Q: A glycine at the start of a target helix lies in the middle of this site, offering backbone where other residues offer a side chain. The protein is annotated as dinitrogenase iron-molybdenum cofactor, from Pseudomonadota.

The target sequence is: MAVTTVALTMQNKREITEHAGKCRNFLLVRFDRGQEVDRNWVKLSLEETFSQWGAPLPPGLDGIDALITRSAGPGLQLRLAAQKVRALITDISDPEQALGMFHRGELSAPIPSPWSPVIASHEGCGGHDCGCKH

The starting nanobody, numbered sequentially, is: EVQLVESGGGLVQAGGSLRLSCAASGFTVSKYYMYWYRQAPGKEREWVAAILPLGEIYYADSVKGRFTISRDNSKNTVYLQMNSLKPEDTAVYYCNVDDDDYGDDPFNYWGQGTQVTVSS

Modelled complex:
Amino acid sequence: MAVTTVALTMQNKREITEHAGKCRNFLLVRFDRGQEVDRNWVKLSLEETFSQWGAPLPPGLDGIDALITRSAGPGLQLRLAAQKVRALITDISDPEQALGMFHRGELSAPIPSPWSPVIASHEGCGGHDCGCKH
Amino acid sequence: EVQLVESGGGLVQAGGSLRLSCAASGFTVSKYYMYWYRQAPGKEREWVAAILPLGEIYYADSVKGRFTISRDNSKNTVYLQMNSLKPEDTAVYYCNVDDDDYGDDPFNYWGQGTQVTVSS
């Protein structure tokens, strides 16, 4: 049984919010074969947020497949990638709209901010000489 | 006042090594997300390496195995050890700090950069 679990950063419990690293309220939504089957809230203590928690994922967020948020710093994005969690950064504030798009495979990241990192692909580090001379 | 001052750049032959330093003031490096970025002429700035507050370390695929990020908390300094340098590593290298909180009032500062030039 392949259940897909997505977490949404919803600090105000109304809309998808910014600041994923400091977020304490998450809506978890579970899909089975493309159909929502469950949802629940997870509330983190101040010590359990992504920015404070030393383990790869905070308690209650282990096993998620994706995180939908308005913003996440490059450090969190790197951690999520290492855990095979998709970071879906969106300008959509309505959680039902975002969930609908996620379910249909239509949710994509917004245009990166000037300080968002470009996460390197897995293609190998080659020893080839190329580049600029001074 | 928050400052990041990179040093250690220069001209080096392919296969050589350089160690970059990022001396920080106005904040404690171990409390924040510290990054190295680089920008080659005519290219967009690209991320190179990160060290997170609790010690997690990540690298871009293009530098894995050749570059090592580290920090010395007693000197409030972050380093980038660059080994087996290639001409494609030629760029201005920037140190960056943020609190990983992208919102209305982010803590995000950049140094002025240090030039690294790798000749064949």
């Amino acid at each position: 049984m392949a259940v897909t679990t997505v977490a949404l950063t919803m600090q105000n419990k109304r809309e998808i919010t910014e600041h994923a690293g400091k977020c304490r309220n998450f809506l978890l939504v579970r899909f089975d074969r493309g159909q929502e089957v469950d949802r629940n809230w997870v509330k983190l203590s101040l010590e359990e947020t992504f920015s404070q928690w030393g383990a790869p994922l905070p308690p209650g967020l282990d096993g998620i497949d994706a995180l939908i948020t308005r913003s996440a710093g490059p450090g969190l994005q790197l951690r999520l990638a290492a855990q095979k969690v998709r970071a879906l950064i969106t300008d959509i504030s309505d959680p039902e709209q975002a969930l609908g798009m996620f379910h249909r495979g239509e949710l994509s990241a917004p245009i990166p901010s000037p300080w968002s990192p470009v996460i390197a692909s897995h293609e190998g580090c080659g020893g080839h000489d190329c580049g600029c001379k001074h | 006042e928050v400052q990041l001052v990179e040093s250690g750049g220069g001209l080096v032959q392919a296969g050589g090594s350089l160690r970059l330093s990022c001396a920080a003031s106005g904040f404690t490096v171990s409390k924040y997300y510290m990054y190295w970025y680089r920008q080659a002429p005519g290219k967009e700035r690209e991320w190179v390496a990160a060290i997170l507050p609790l010690g997690e370390i990540y690298y871009a695929d293009s530098v894995k195995g050749r570059f090592t990020i580290s920090r010395d908390n007693s000197k409030n300094t972050v380093y980038l050890q660059m080994n087996s340098l290639k001409p494609e590593d030629t760029a201005v290298y920037y140190c960056n700090v943020d609190d990983d909180d992208y919102g209305d009032d982010p803590f995000n500062y950049w140094g002025q950069g240090t030039q690294v030039t790798v000749s064949s």

How do they meet?

A: That glycine is the target's Gly75, and the binder's Tyr33, Tyr35, Leu52 and Asp100 gather around it. All structures and binding effects here come from a computer model's assessment of the interface, not from measurement.

Q: In the binder's CDR1, Tyr33 rests on Gly75. What does Y33N do?

A: It is predicted to destabilize the complex, and no reliable pose emerges. Asparagine probably cannot cover the exposed backbone as a flat ring does.

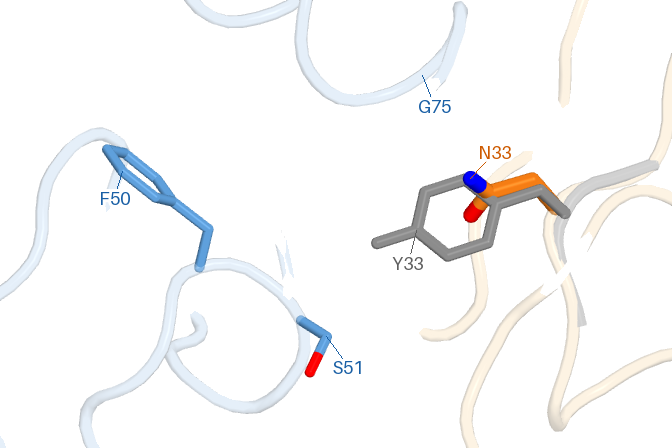
Y33N on the earlier pose near target Ser51 and Gly75, with the old side chain gray, the new one orange and target residues blue. Only one of the repeated predictions is pictured each time, with dashes for its possible hydrogen bonds; the discussion ignores those that don't recur across predictions.

Q: Tyr35 touches the target's Pro74 and hydrogen-bonds to Gly75's backbone. In CDR3, Asp100 lies against Gly73 and Gly75 and bonds to the backbone of Gly75 and Leu76. What about Y35W with D100E?

A: The pair is predicted to be damaging, leaving the pose uncertain. Longer glutamate may overshoot the backbone groups, but this variant cannot separate the two mutations.

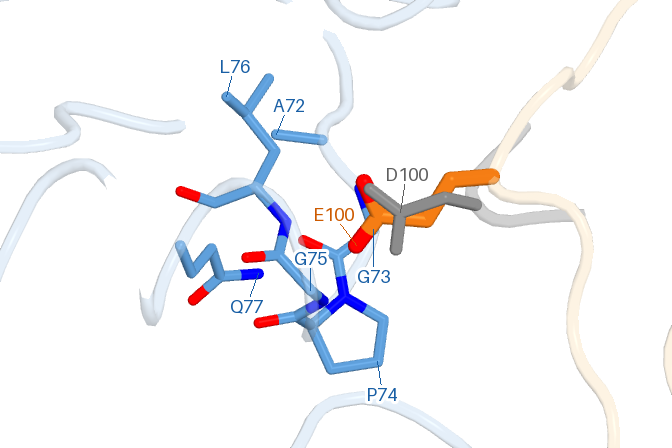
D100E on the earlier pose, beside target Gly73, Gly75 and Leu76.

Q: Leu54, in CDR2, only grazes the target's Gln52, Trp53 and Gly54. And L54F?

A: This is predicted to stabilize the complex and becomes the working design. Phenylalanine settles against all three, its broad ring apparently reaching a surface that leucine skims. The pose moves, and binder Tyr102 loses a backbone hydrogen bond to target Ser71.

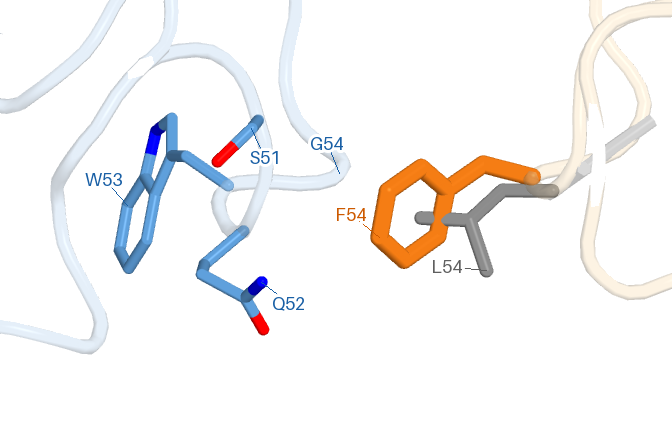
L54F beside target Gln52, Trp53 and Gly54.

Q: Tyr33 covers Gly75, while Tyr35 meets Pro74 and bonds to Gly75. What happens with Y33H and Y35W together?

A: They are predicted to be advantageous, and both join the working design. His33 keeps a ring on Gly75. Trp35 gives up the hydrogen bond but spans Pro74, Gly75 and Leu78. Wider nonpolar contact may explain the gain, though this variant alone credits neither mutation.

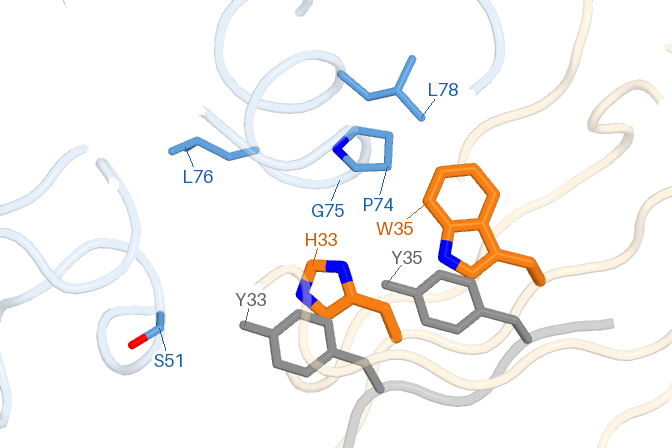
Y33H and Y35W with target Pro74, Gly75 and Leu78.

Q: Asp104, in CDR3, has no lasting contact with the target. How does D104E fare?

A: It is predicted to be tolerated, with no clear gain, so Asp104 stays. Glutamate keeps the charge and likewise finds no partner.

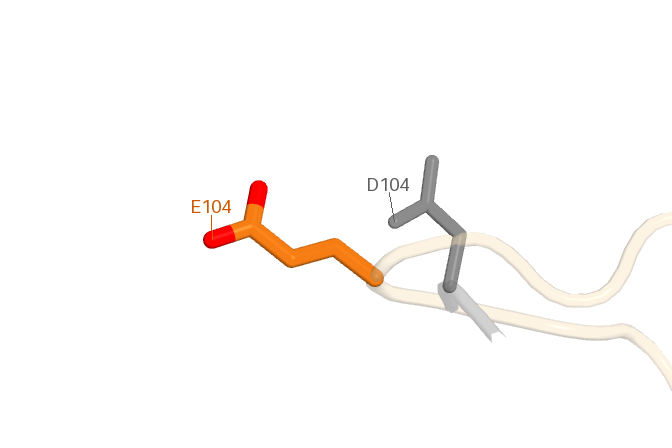
D104E, with no target residue close enough to draw.

Q: Asp98, in the same loop, also sits clear of the target. What about D98N?

A: The prediction is essentially unchanged, and the mutation is not kept. Asn98 stays out of contact, although Trp35 slips off Gly75. This charge seems to matter little.

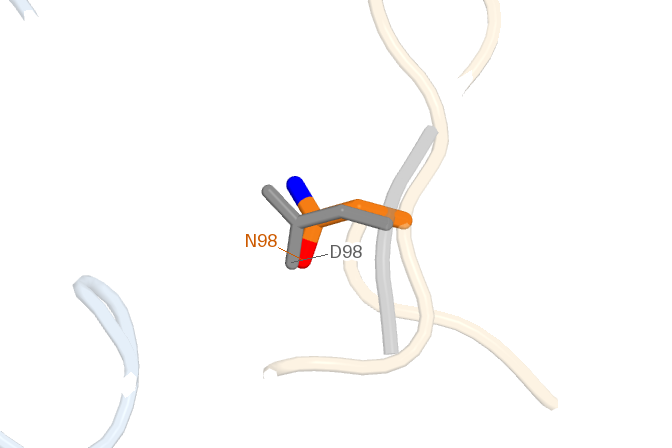
D98N, with no target residue nearby.

Q: Phe54 lies across the target's Gln52, Trp53 and Gly54. What follows from F54K?

A: A less stable complex is predicted. Lysine merely brushes Gln52 and Gly54, and binder Tyr58 loses target Ala82. A flexible, charged chain seems a poor substitute for the ring.

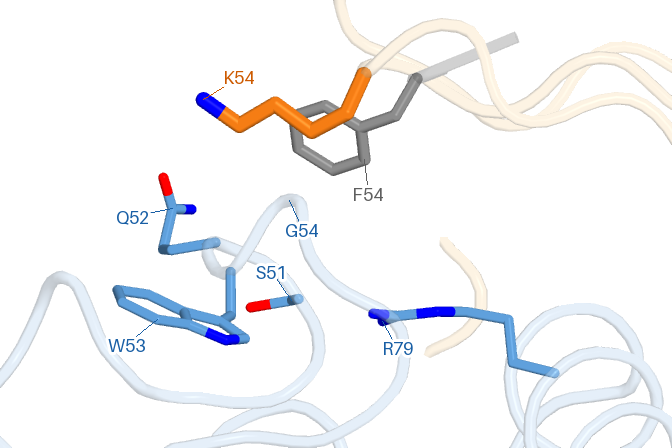
F54K near target Gln52, Trp53 and Gly54.

Q: Tyr109, in CDR3, makes only glancing contact with the target's Gly126. And Y109F?

A: Removing the hydroxyl is predicted to be neutral, so the working design keeps tyrosine. Phe109 has no persistent contact, suggesting a peripheral position.

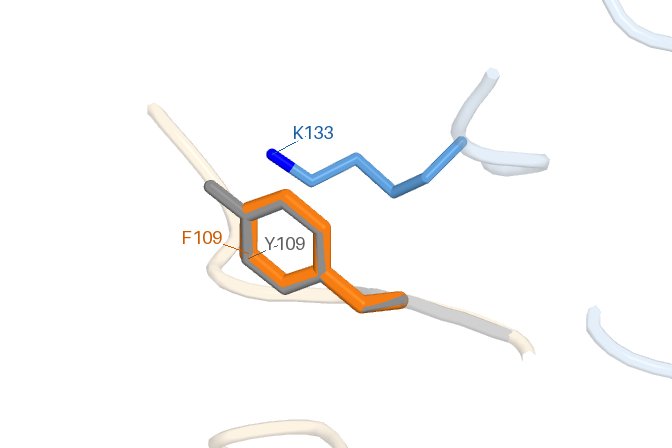
Y109F with target Lys133.

Q: Asp105, also in CDR3, holds no steady contact. What does D105T do?

A: It is predicted to stabilize the complex and is carried forward. Thr105 does not engage the target either, but the pose shifts. Binder Asp101 trades its salt bridge with target Lys22 for packing on His19 and hydrogen bonds to Ser71 and Ala72's backbone, while Tyr58 leaves Ala82. The benefit is probably indirect, perhaps through reshaping this acidic loop.

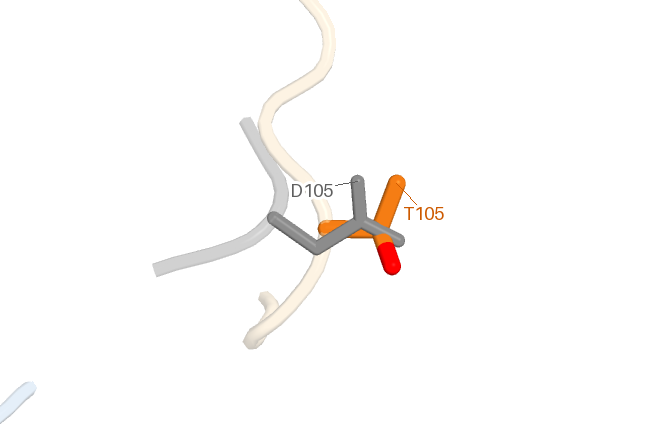
D105T, with no target residue within drawing range.

Q: Gly103, in that loop, lightly touches the target's His19 and Lys22. What about G103P?

A: Proline is predicted to be damaging here. It meets Gly73, but Asp101 loses its hydrogen bonds to the His19 and Ser71 side chains and turns toward Lys22 and Ser51. The rigid residue may prevent a loop shape that glycine allows.

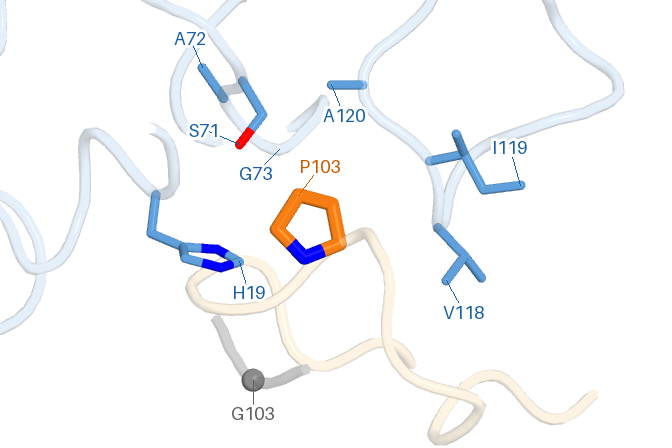
G103P near target His19, Ser71, Ala72 and Gly73.

Q: Tyr58, in CDR2, leans on the target's Leu78 and Arg79. How does Y58M fare?

A: It is predicted to destabilize the complex severely, with no dependable pose. Methionine is hydrophobic, but presumably lacks the flat face that suits leucine and the long arginine side chain.

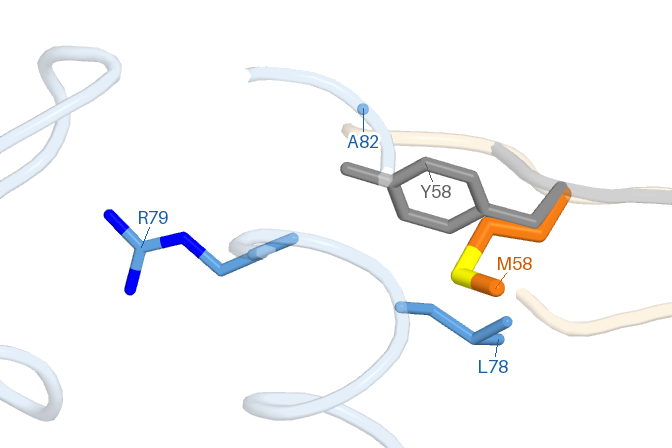
Y58M on the earlier pose, beside target Leu78, Arg79 and Ala82.

Q: Asp100 nestles against Gly73 and Gly75, bonding to the backbone of Gly75 and Leu76. What does D100N do?

A: Heavy damage is predicted. Asn100 keeps no stable contact, and binder Asp101 loses its hydrogen bonds to His19. Backbone NH groups at the start of a helix favor a negatively charged acceptor, which may be why a neutral residue of similar size falls short.

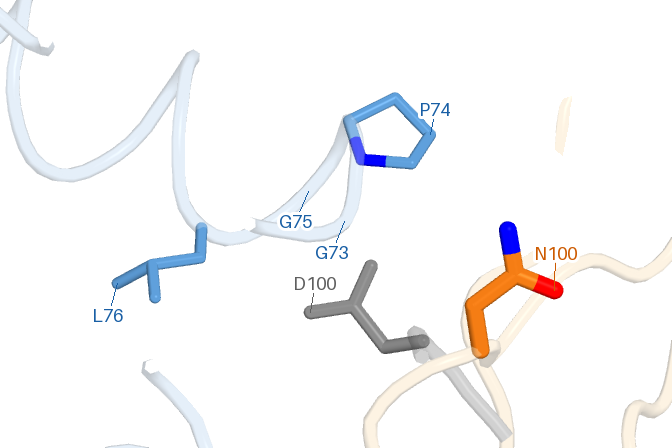
D100N beside target Gly73, Pro74, Gly75 and Leu76.

Q: Phe54 still covers the target's Gln52, Trp53 and Gly54. And F54N?

A: The complex is predicted to be far less stable, and its pose cannot be placed with confidence. A small polar amide likely leaves this patch uncovered.

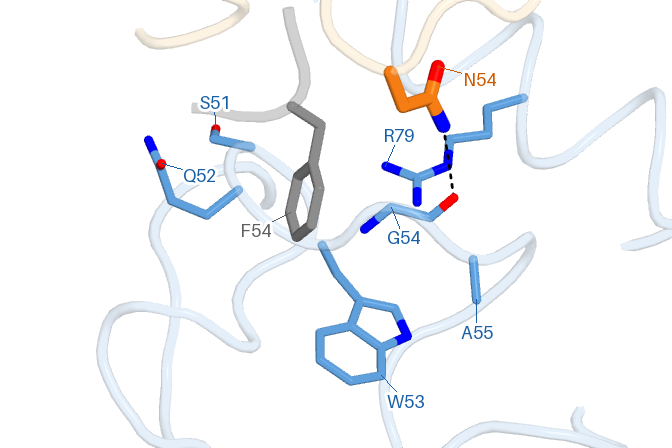
F54N near target Gln52, Trp53 and Gly54.

Q: What if Asp100, with its backbone bonds to Gly75 and Leu76, is changed by D100V?

A: That is predicted to be highly damaging, and no trustworthy pose results. Valine cannot accept those hydrogen bonds. Together with the glutamate and asparagine variants, this suggests a need for both aspartate's charge and its short reach.

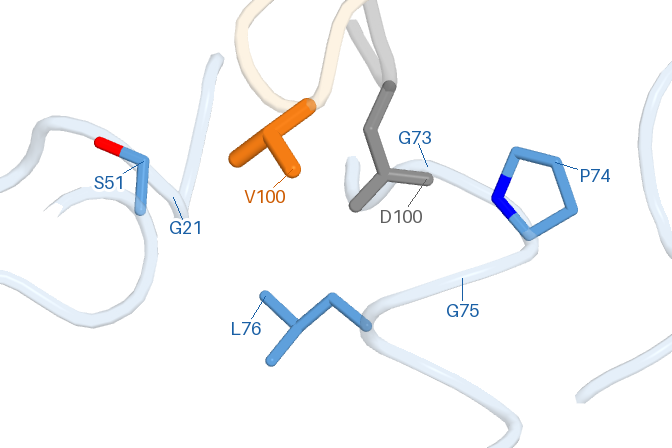
D100V on the earlier pose, near target Gly73, Gly75 and Leu76.

Q: With Thr105 now present, what does F54K do to the ring's contact with Gln52, Trp53 and Gly54?

A: In this background it is predicted to destabilize the complex strongly. Lysine holds only Gln52, and binder Leu52 comes off Gly75. Losing the ring appears to disturb the center of the interface too.

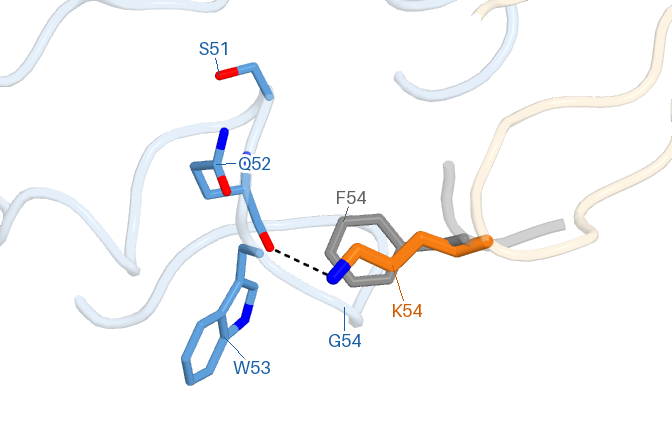
F54K with target Ser51, Gln52, Trp53 and Gly54.

Q: Trp35 spans the target's Pro74, Gly75 and Leu78. What about the reversion W35Y?

A: It is predicted to be very damaging. Tyrosine touches Pro74 and regains the hydrogen bond to Gly75, but misses Leu78. This isolates position 35, where broad packing seems worth more than that bond. It also points to D100E as the likelier problem in the earlier pairing with Y35W.

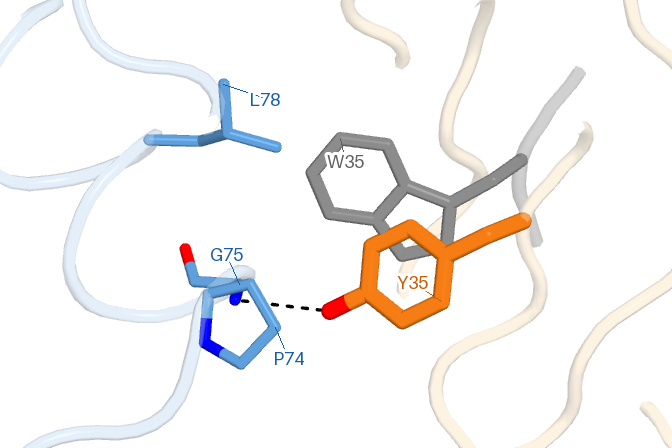
W35Y beside target Pro74, Gly75 and Leu78.

Q: Asp104 now hydrogen-bonds to the target's His19, while Thr105 has no regular partner. What happens with D104E and T105S?

A: Together they are predicted to destabilize the complex. Neither new residue holds the target, and Asp101 returns to Lys22, giving up its packing on His19 and its bonds to Ser71 and Ala72. D104E was tolerated before Asp104 had this bond, so either mutation could be responsible.

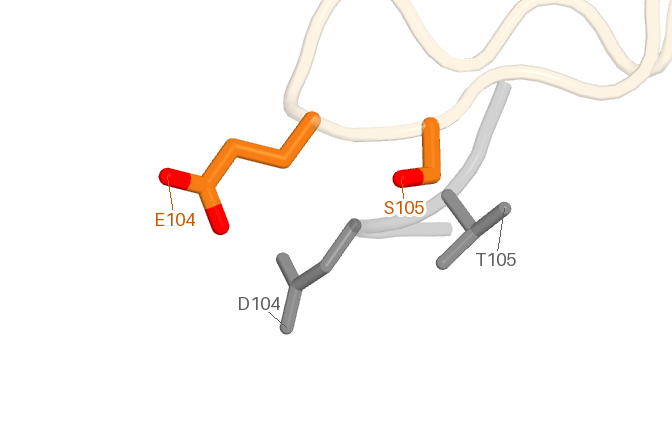
D104E and T105S, with no target residue close enough to show.

Q: Which design comes out best overall?

A: The one carrying Y33H, Y35W, L54F and D105T. It is predicted to form a far more stable complex than the starting nanobody, with a confidently modelled interface.

Its sequence is: EVQLVESGGGLVQAGGSLRLSCAASGFTVSKYHMWWYRQAPGKEREWVAAILPFGEIYYADSVKGRFTISRDNSKNTVYLQMNSLKPEDTAVYYCNVDDDDYGDTPFNYWGQGTQVTVSS

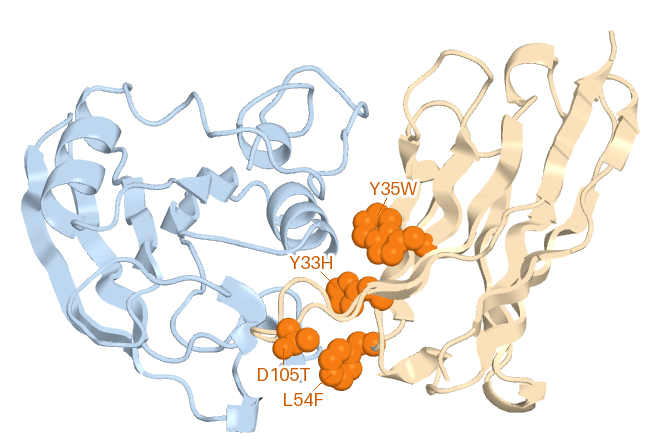
The final complex, with the target pale blue, the binder pale orange and the changed side chains as orange spheres.

Q: What does this target want from a binder?

A: The predictions favor aspartate at binder position 100, bonding to the backbone of Gly75 and Leu76, with rings around it. Tryptophan at 35 covers Pro74, Gly75 and Leu78, and histidine or tyrosine at 33 lies on Gly75. Phenylalanine at 54 covers Gln52, Trp53 and Gly54, while tyrosine at 58 meets Leu78 and Arg79. Binder Trp47, Leu52 and Glu56, which forms a salt bridge with Arg79, also contribute contacts but are untested.

In CDR3, the predictions favor Gly103 and Thr105, with Asp101 and Asp104 reaching the target's His19. Positions 98 and 109 accept conservative changes. The things to avoid are small polar or flexible replacements for the rings, a smaller ring at 35, proline at 103, and loss of the short acidic side chain at 100.